# Residue replacements in a nanobody directed at a DUF1828 domain-containing protein

The starting design was a 113-residue nanobody, modelled against a DUF1828 domain-containing protein with all three complementarity-determining regions (CDRs) resting on a surface of strands, loops and helix. Every structure and binding effect described here was predicted by computation rather than measured.

Target sequence: MKKDEIELLGQAIGNYVAKSTKTIWVDKKTMQIATMMIDAYGDTVYVWVEEDGDHCRVSDGGRILFKLDPNEEDHELNETAEEIAVGSGYEFDEDHFEIYVDVDQQNLAQAVMKLAQLQVAISYLG

Starting nanobody: DVQLQASGGGSVQAGGSLRLSCVASQNITSFARLGWYRQVPGSQRERVALIQKVFIDYAGSVEGRFTISRDNAKNSIYLQMNNLKPEDSAVYYCRAAGKSAYWGQGTQVTVSS

Predicted starting complex, target first:
Amino acid sequence: MKKDEIELLGQAIGNYVAKSTKTIWVDKKTMQIATMMIDAYGDTVYVWVEEDGDHCRVSDGGRILFKLDPNEEDHELNETAEEIAVGSGYEFDEDHFEIYVDVDQQNLAQAVMKLAQLQVAISYLG
Amino acid sequence: DVQLQASGGGSVQAGGSLRLSCVASQNITSFARLGWYRQVPGSQRERVALIQKVFIDYAGSVEGRFTISRDNAKNSIYLQMNNLKPEDSAVYYCRAAGKSAYWGQGTQVTVSS
């Protein structure tokens, strides 16, 4: 494989990710992002971004724990998901079953993609 | 501690519509999950529709026919049920959940063919 072909492959991968990412506004401050990631259920992984001035909250909306434990009965599962999230530098809201982080604009894309990856990982706890 | 009062059930012919209401004794914005469930005697209670902050989820059997909504000012949750089928007959329960889960007492929906 030639040097030029390796660099073009890198660009092609980046373009594929860009084309596979869908964004819509769901209200005045909140964007829904359909990522290219697929979880253990075969479902598209979504991330939500809520704007608040100069910073943004990046959140899974509580969706992954809703899929795994919709009746709030498995405390050990919730605790494991929290440990995984916190270990990755995210926050966990126990009252809303939500994994989130607050970041500035320059860190937004990385936070979105890492949270999508976290949801995939957590989805396999089921 | 938290009370949910469900209403709006009744008898209707297939193809008809009903709107269920559920009034909470506390501010519904304090709950992570708001939803409607239904149960036929001898079966487990099944989730019909749910609102969580950023998304709404419907059971596949009701998608496109049922719409969940909320009115925060009235502390109320609604279920608009259109194009009703006999298999939709059940007791419908509203639910509000966060740290703890609370159930309404149920309202009967009966759909005749």
């Amino acid at each position: 494989m030639k040097k030029d072909e390796i660099e073009l492959l890198g660009q092609a991968i980046g373009n594929y990710v860009a084309k596979s990412t869908k964004t819509i506004w769901v209200d005045k401050k909140t964007m829904q992002i359909a990522t290219m990631m697929i979880d253990a259920y075969g479902d598209t992984v979504y991330v939500w971004v809520e704007e608040d001035g100069d910073h943004c909250r990046v959140s899974d909306g509580g969706r992954i724990l809703f899929k795994l434990d919709p009746n709030e009965e498995d405390h050990e599962l919730n605790e494991t998901a929290e440990e995984i999230a916190v270990g990755s530098g995210y926050e966990f809201d126990e009252d809303h079953f939500e994994i989130y982080v607050d970041v500035d604009q320059q860190n937004l894309a990385q936070a979105v993609m890492k949270l999508a990856q976290l949801q995939v990982a957590i989805s396999y706890l089921g | 501690d938290v009370q949910l009062q469900a209403s709006g059930g009744g008898s209707v012919q297939a193809g008809g519509s009903l709107r269920l209401s559920c009034v909470a004794s506390q501010n519904i914005t304090s709950f992570a999950r708001l939803g409607w469930y239904r149960q036929v005697p001898g079966s487990q209670r099944e989730r019909v529709a749910l609102i969580q902050k950023v998304f709404i989820d419907y059971a596949g059997s009701v998608e496109g026919r049922f719409t969940i909504s909320r009115d925060n000012a009235k502390n109320s949750i609604y279920l608009q049920m259109n194009n009703l089928k006999p298999e939709d007959s059940a007791v419908y329960y509203c639910r509000a959940a966060g740290k703890s889960a609370y159930w309404g007492q149920g309202t009967q929906v009966t759909v005749s063919s």

Residues were numbered sequentially along each chain, without an antibody scheme. In the binder's CDR2, Gln52 hydrogen-bonded to the target backbone, Lys53 paired with target Glu98, and Val54 and Phe55 lay against target Trp48. Binder Arg33, Arg47, Leu50, Phe55 and Asp57 surrounded target Phe66, while binder Arg33 and Arg95 formed salt bridges with target Glu72. Each trial was compared with the current lead, initially this design.

## Trial 1: S30E

Binder Ser30, in CDR1, had no stable target contact. S30E was expected to leave binding about as it was, and was not kept. The glutamate only grazed target His96, suggesting a peripheral position.

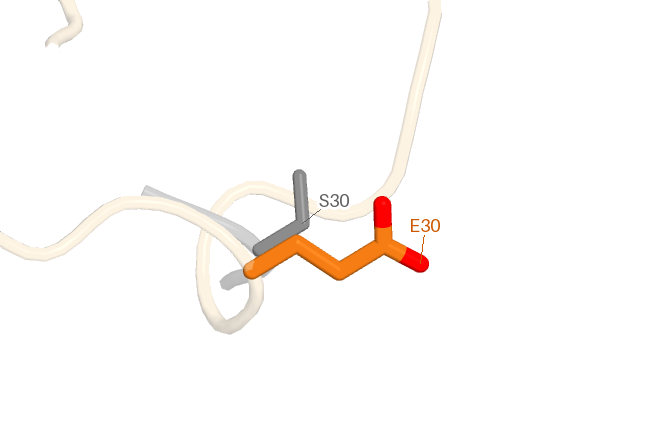
S30E, with the old side chain gray and the new one orange; target residues, blue in close-ups, are too distant to appear here. These views use one predicted model apiece and draw its polar contacts as dashes; the text counts only contacts that most of the models share.

## Trial 2: V54R+D57F+G98S

Binder Val54 and Asp57 touched target Trp48 and Phe66, respectively, and Gly98 in CDR3 brushed target Asp95 and Phe97. Predicted affinity fell far below that of the current lead. No reliable pose emerged, and no single replacement could be blamed.

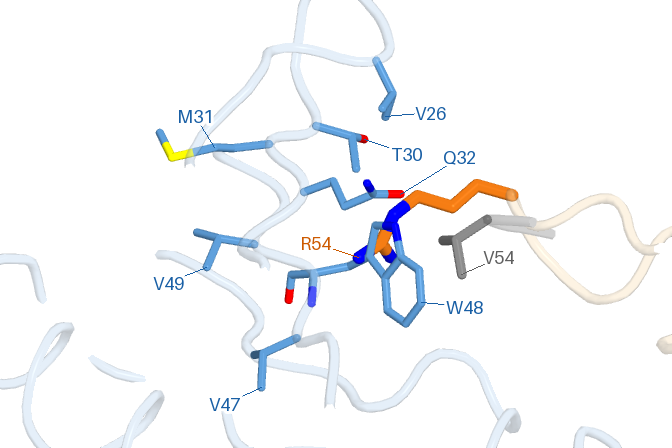
V54R laid onto the earlier pose, near target Thr30, Gln32 and Trp48.

## Trial 3: L50E+V54D+A97S

Binder Leu50 and Val54 rested on target Phe66 and Trp48, while binder Ala97 skimmed target Glu72. Together, the replacements appeared in the model to disfavor binding strongly. The pose was uncertain, but placing two carboxylates against aromatic rings may have been costly.

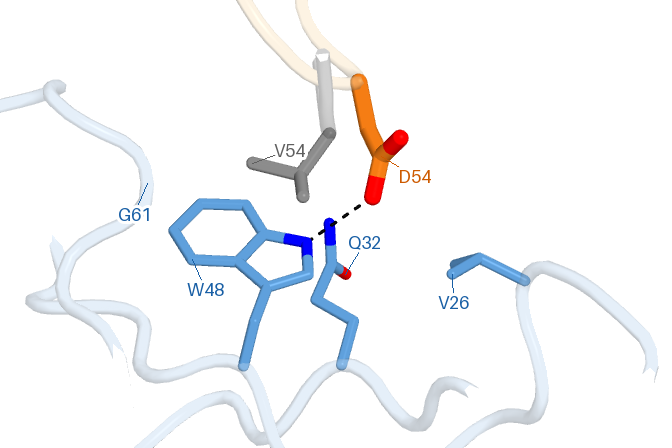
V54D with target Val26, Gln32, Trp48 and Gly61.

## Trial 4: Q52H

Binder Gln52 hydrogen-bonded to the backbone of target Gly61 and His96 and touched target Gly62. Q52H was predicted to be strongly affinity-reducing. New contacts could not be assigned, but a rigid imidazole probably could not reproduce the amide's bonding geometry.

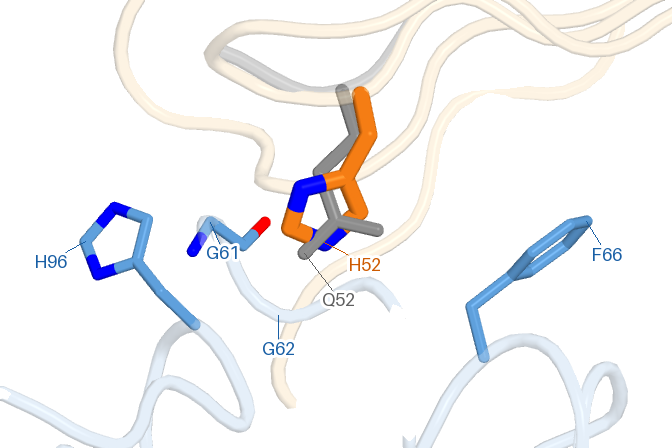
Q52H with target Gly61, Gly62, Phe66 and His96.

## Trial 5: G98L

Binder Gly98 lay just within reach of target Asp95 and Phe97. G98L was expected to weaken binding greatly, and gave no dependable pose. CDR3 may have needed glycine's small size or backbone freedom.

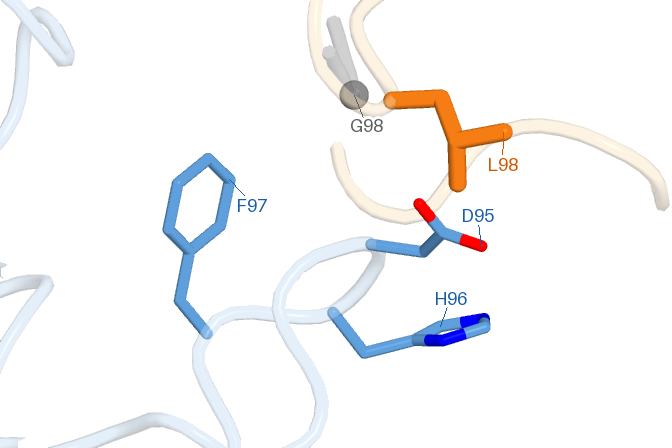
G98L with target Asp95, His96 and Phe97.

## Trial 6: D57F+S100E

Binder Asp57 leaned on target Phe66, whereas Ser100 in CDR3 had no lasting partner. Computed affinity diminished relative to the current lead, still the starting design. Without a settled pose, contacts offered no explanation.

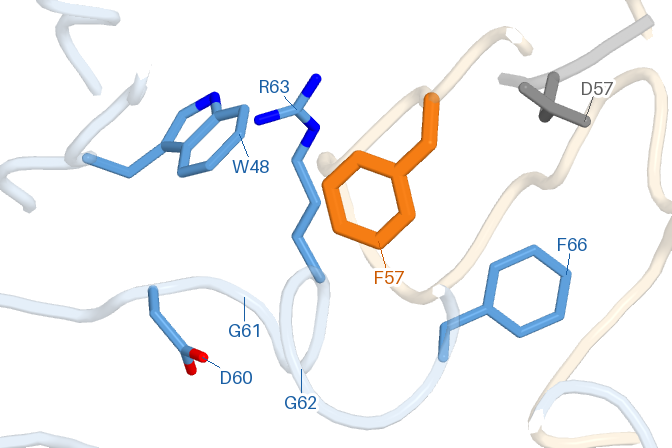
D57F with target Trp48, Arg63 and Phe66.

## Trial 7: V54R+I56A+D57F

Within CDR2, Val54 touched target Trp48, Asp57 touched target Phe66, and Ile56 had no regular contact. The combination appeared in the model to favor binding and became the current lead.

The pose shifted. Binder Arg54 met target Thr30 and formed a salt bridge with target Glu50, binder Phe57 spread across target Trp48, Gly61, Gly62, Arg63 and Phe66, and binder Ala56 remained unengaged. Binder Arg33 and Arg47 gained hydrogen bonds to the backbone of target Asp95 and Pro70, respectively, and binder Ala32 exchanged target Phe97 for Asp95. Binder Arg33 lost contact with target Phe66, as did binder Gln52 with target Gly62.

A phenyl ring plausibly suited this patch of aromatic side chains and glycine backbone, although its contribution was not isolated. Because trial 2 shared V54R+D57F, the contrast pointed to harm from G98S, help from I56A, or both.

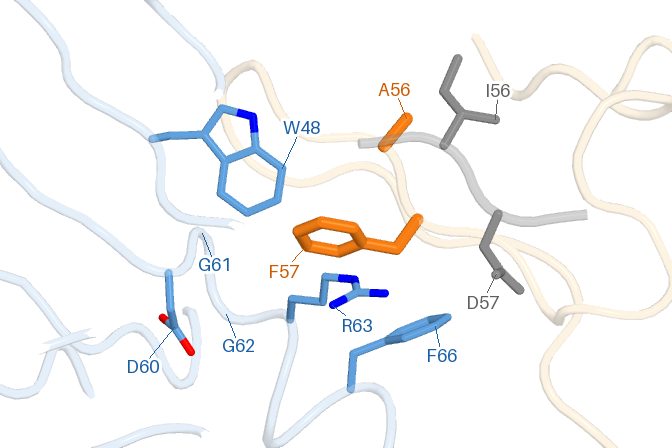
D57F and I56A with target Trp48, Gly61, Gly62, Arg63 and Phe66.

## Trial 8: R33Y+K53R+R54K

Binder Arg33 formed a salt bridge with target Glu72, binder Lys53 with target Asp93 and Glu98, and binder Arg54 with target Glu50. The set was computed to be severely affinity-reducing, with no trustworthy pose. Losing the charge at position 33 was one possible cause, and altered reach at the other two was another.

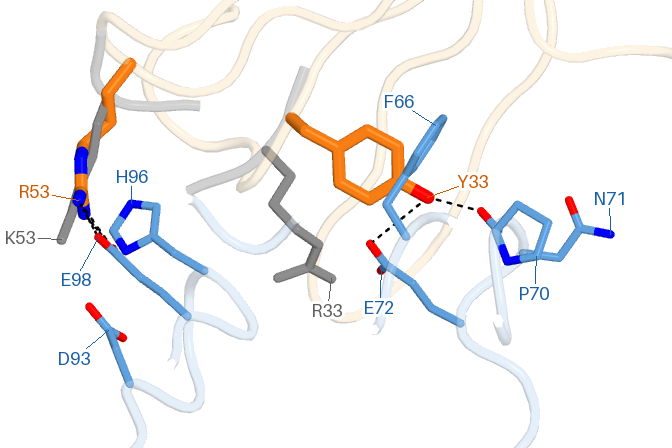
K53R and R33Y with target Glu72, Asp93, His96 and Glu98.

## Trial 9: S100E

Binder Ser100 still made no consistent contact. S100E was expected to improve binding and was carried forward. The glutamate also lacked a steady partner, so contacts did not explain the gain. Its presence in the unfavorable trial 6 suggested that context mattered.

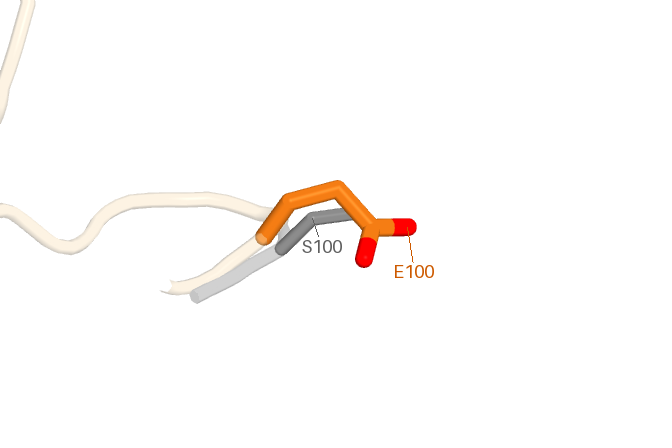
S100E, with no target residue near enough to be drawn.

## Trial 10: K53N

Binder Lys53 bridged target Asp93 and Glu98 and lay against target His96, close to the like charge of target Arg57. With K53N, predicted affinity dropped sharply and the pose became uncertain. The salt bridges had probably outweighed any repulsion.

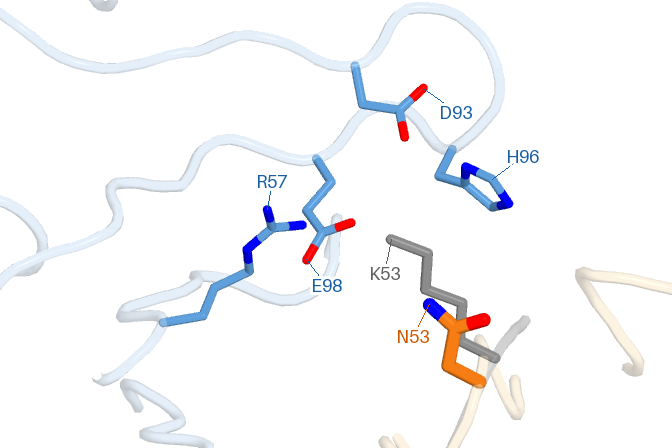
K53N with target Arg57, Asp93, His96 and Glu98.

## Trial 11: R95N

Binder Arg95, in CDR3, paired with target Glu72. Taken on its own, R95N appeared in the model to disfavor binding heavily. No clear pose remained, presumably because a short, neutral amide could not replace the ion pair.

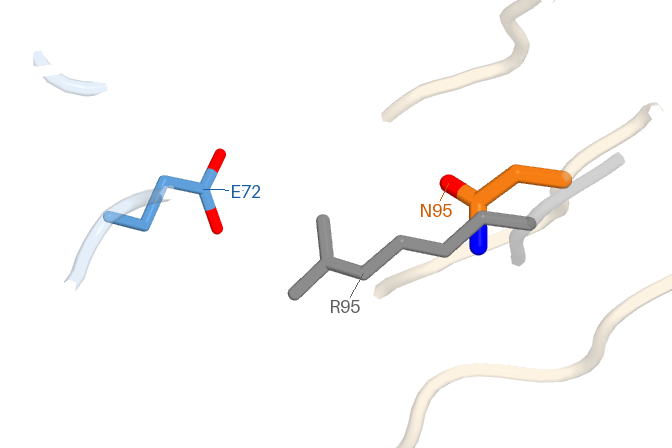
R95N with target Glu72.

## Trial 12: R33E+L50F

Binder Arg33 engaged target Glu72, Phe97 and the Asp95 backbone, and binder Leu50 touched target Phe66. The pair was predicted to be strongly affinity-reducing. Although the geometry was unresolved, the reversed charge would probably have repelled target Glu72.

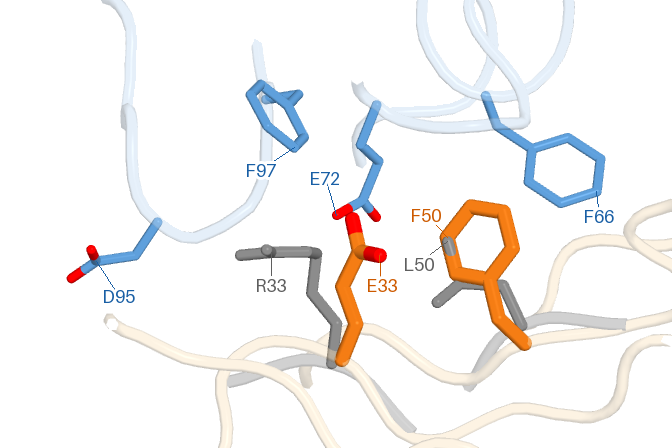
R33E+L50F laid onto the earlier pose, with target Phe66, Glu72, Asp95 and Phe97.

## Trial 13: K53L+R95S

Binder Lys53 paired with target Asp93 and Glu98, and binder Arg95 with target Glu72. K53L+R95S was expected to weaken binding greatly. The variant could not be placed reliably, consistent with trials 10 and 11, which had removed each charge separately.

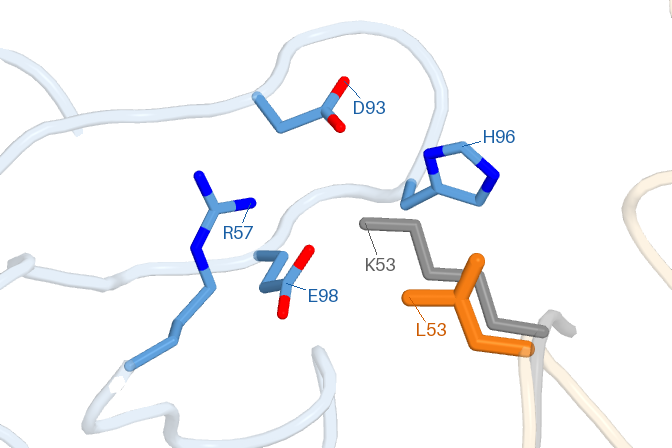
K53L with target Arg57, Asp93, His96 and Glu98.

## Trial 14: A32T+F57V

Binder Ala32, in CDR1, sat against target Asp95 and His96, while binder Phe57 covered the patch between target Trp48 and Phe66. Computed affinity fell steeply from the current lead, leaving no credible pose. Valine may have underfilled the patch, or threonine may have crowded the target loop.

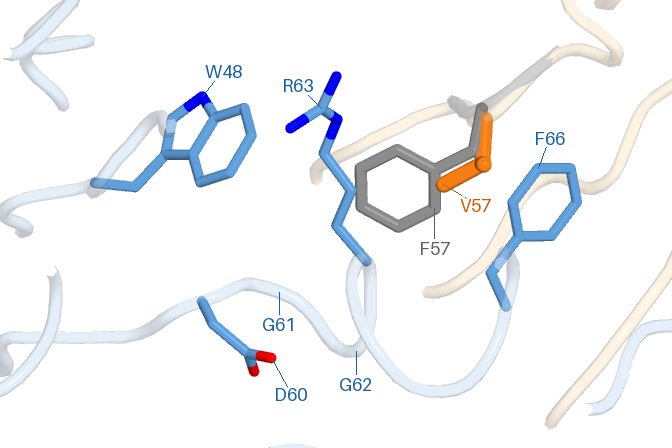
F57V laid onto the earlier pose, with target Trp48, Arg63 and Phe66.

## Trial 15: K53H+R54V+F57Y

Binder Lys53 bridged target Asp93 and Glu98, binder Arg54 now bridged target Asp27 and Glu50, and binder Phe57 occupied the aromatic patch. The combination appeared in the model to disfavor binding strongly. The pose was undetermined; lost salt bridges were a plausible cause, and the added hydroxyl could not be judged separately.

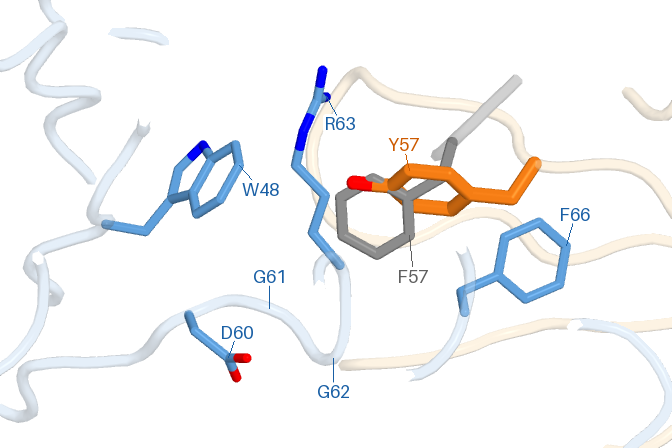
F57Y with target Trp48, Gly61, Gly62 and Phe66.

## Trial 16: R33K+L50F+Y58W

Binder Arg33 held target Glu72, Asp95 and Phe97. Binder Leu50 rested on target Phe66, which binder Tyr58 only grazed. The set was computed to be severely affinity-reducing and yielded no firm pose. Lysine may have lacked arginine's hydrogen-bonding reach, or L50F, shared with trial 12, may have crowded target Phe66.

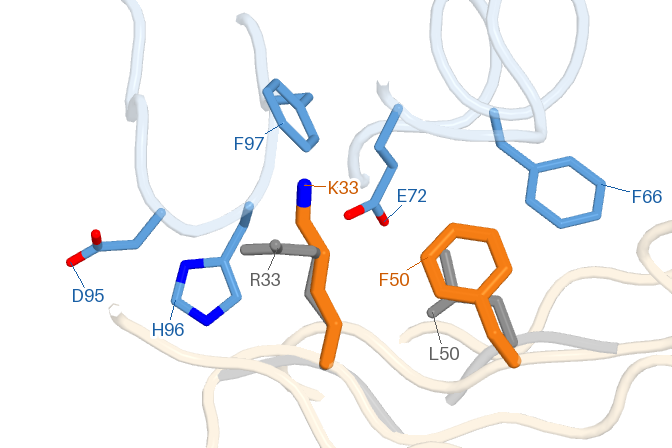
R33K and L50F laid onto the earlier pose, with target Phe66, Glu72, Asp95 and Phe97.

## Trial 17: R54N+Y58F

Binder Arg54 formed salt bridges with target Asp27 and Glu50 and touched target Thr30, while binder Tyr58 brushed target Phe66. R54N+Y58F was expected to improve binding and became the current lead.

Binder Asn54 hydrogen-bonded to target Asp27 and Thr30, binder Phe58 still scarcely reached target Phe66, and binder Lys53 lost its bridge to target Asp93. A compact amide may have suited these strand residues better than a long, flexible cation, but removal of the tyrosine hydroxyl could also have contributed.

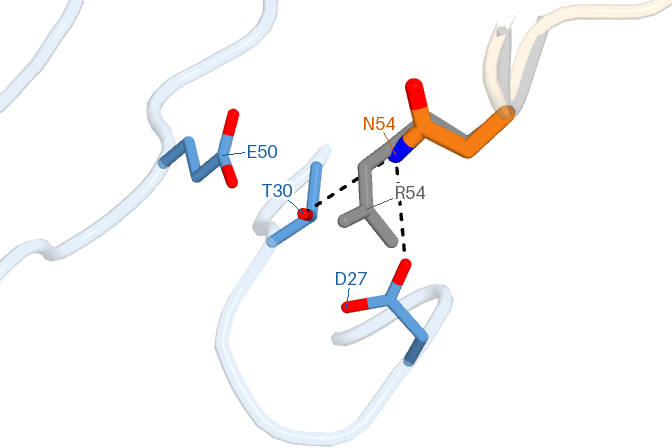
R54N with target Asp27, Thr30 and Glu50.

## Trial 18: F55A

Binder Phe55 lay against target Trp48 and Gly61. With F55A, predicted affinity was greatly diminished and the pose ill-defined. A methyl group probably left the ring's packing surface uncovered.

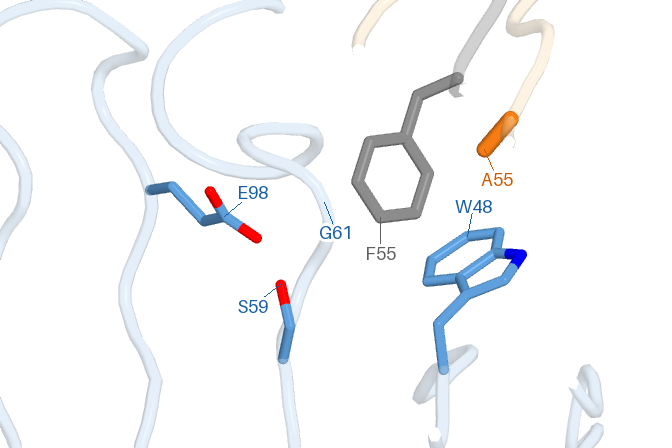
F55A with target Trp48, Ser59, Gly61 and Glu98.

## Trial 19: R33E+F55Y+F58Y

Binder Arg33 paired with target Glu72, binder Phe55 touched target Trp48 and Gly61, and binder Phe58 skimmed target Phe66. Together, the replacements appeared in the model to disfavor binding heavily, and no contacts could be trusted. Charge reversal was again a likely cause, although it was not isolated from the tyrosines.

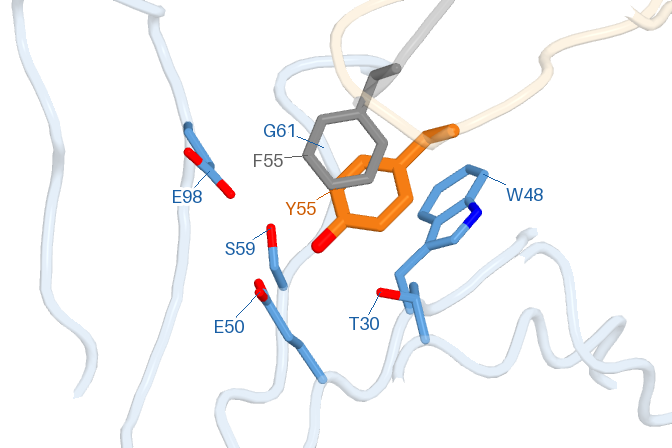
F55Y with target Thr30, Trp48, Glu50 and Gly61.

## The final design and the target's preferences

The best design came from trial 17 and carried V54N+I56A+D57F+Y58F+S100E relative to the start. It was predicted to bind far better than the starting design, with a confidently modelled interface.

Final nanobody: DVQLQASGGGSVQAGGSLRLSCVASQNITSFARLGWYRQVPGSQRERVALIQKNFAFFAGSVEGRFTISRDNAKNSIYLQMNNLKPEDSAVYYCRAAGKEAYWGQGTQVTVSS

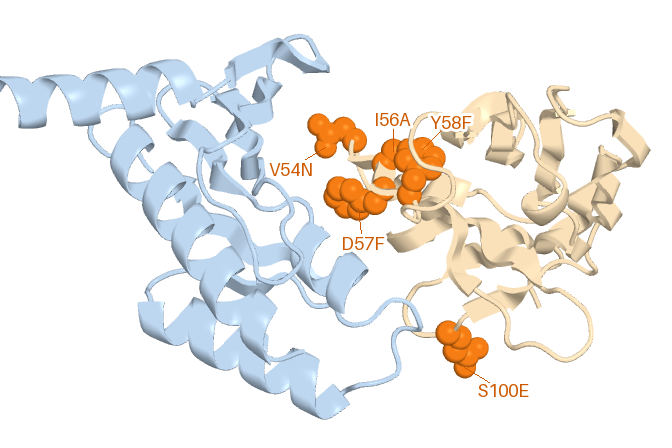
The final complex, with the target pale blue, the binder pale orange and side chains differing from the start as orange spheres.

The predictions favored positive side chains facing the target's acids: binder Arg33, Arg47 and Arg95 around target Glu72, and binder Lys53 beside target Glu98. They also favored binder Phe55 and Phe57 over target Trp48 and Gly61, binder Leu50 against target Phe66, and binder Gln52 bonded to the target backbone. Single replacements gave the clearest support for binder Gln52, Lys53, Phe55, Arg95 and Gly98, and for Glu100 despite its lack of contacts. Binder Asn54, with its hydrogen bonds to target Asp27 and Thr30, was favored only in combination, as were binder Ala56, Phe57 and Phe58. On the binder, the predictions argued against neutralizing or reversing the charges at positions 33, 53 and 95, shrinking the rings at 55 and 57, exchanging the amide at 52 for histidine, or adding bulk at 98.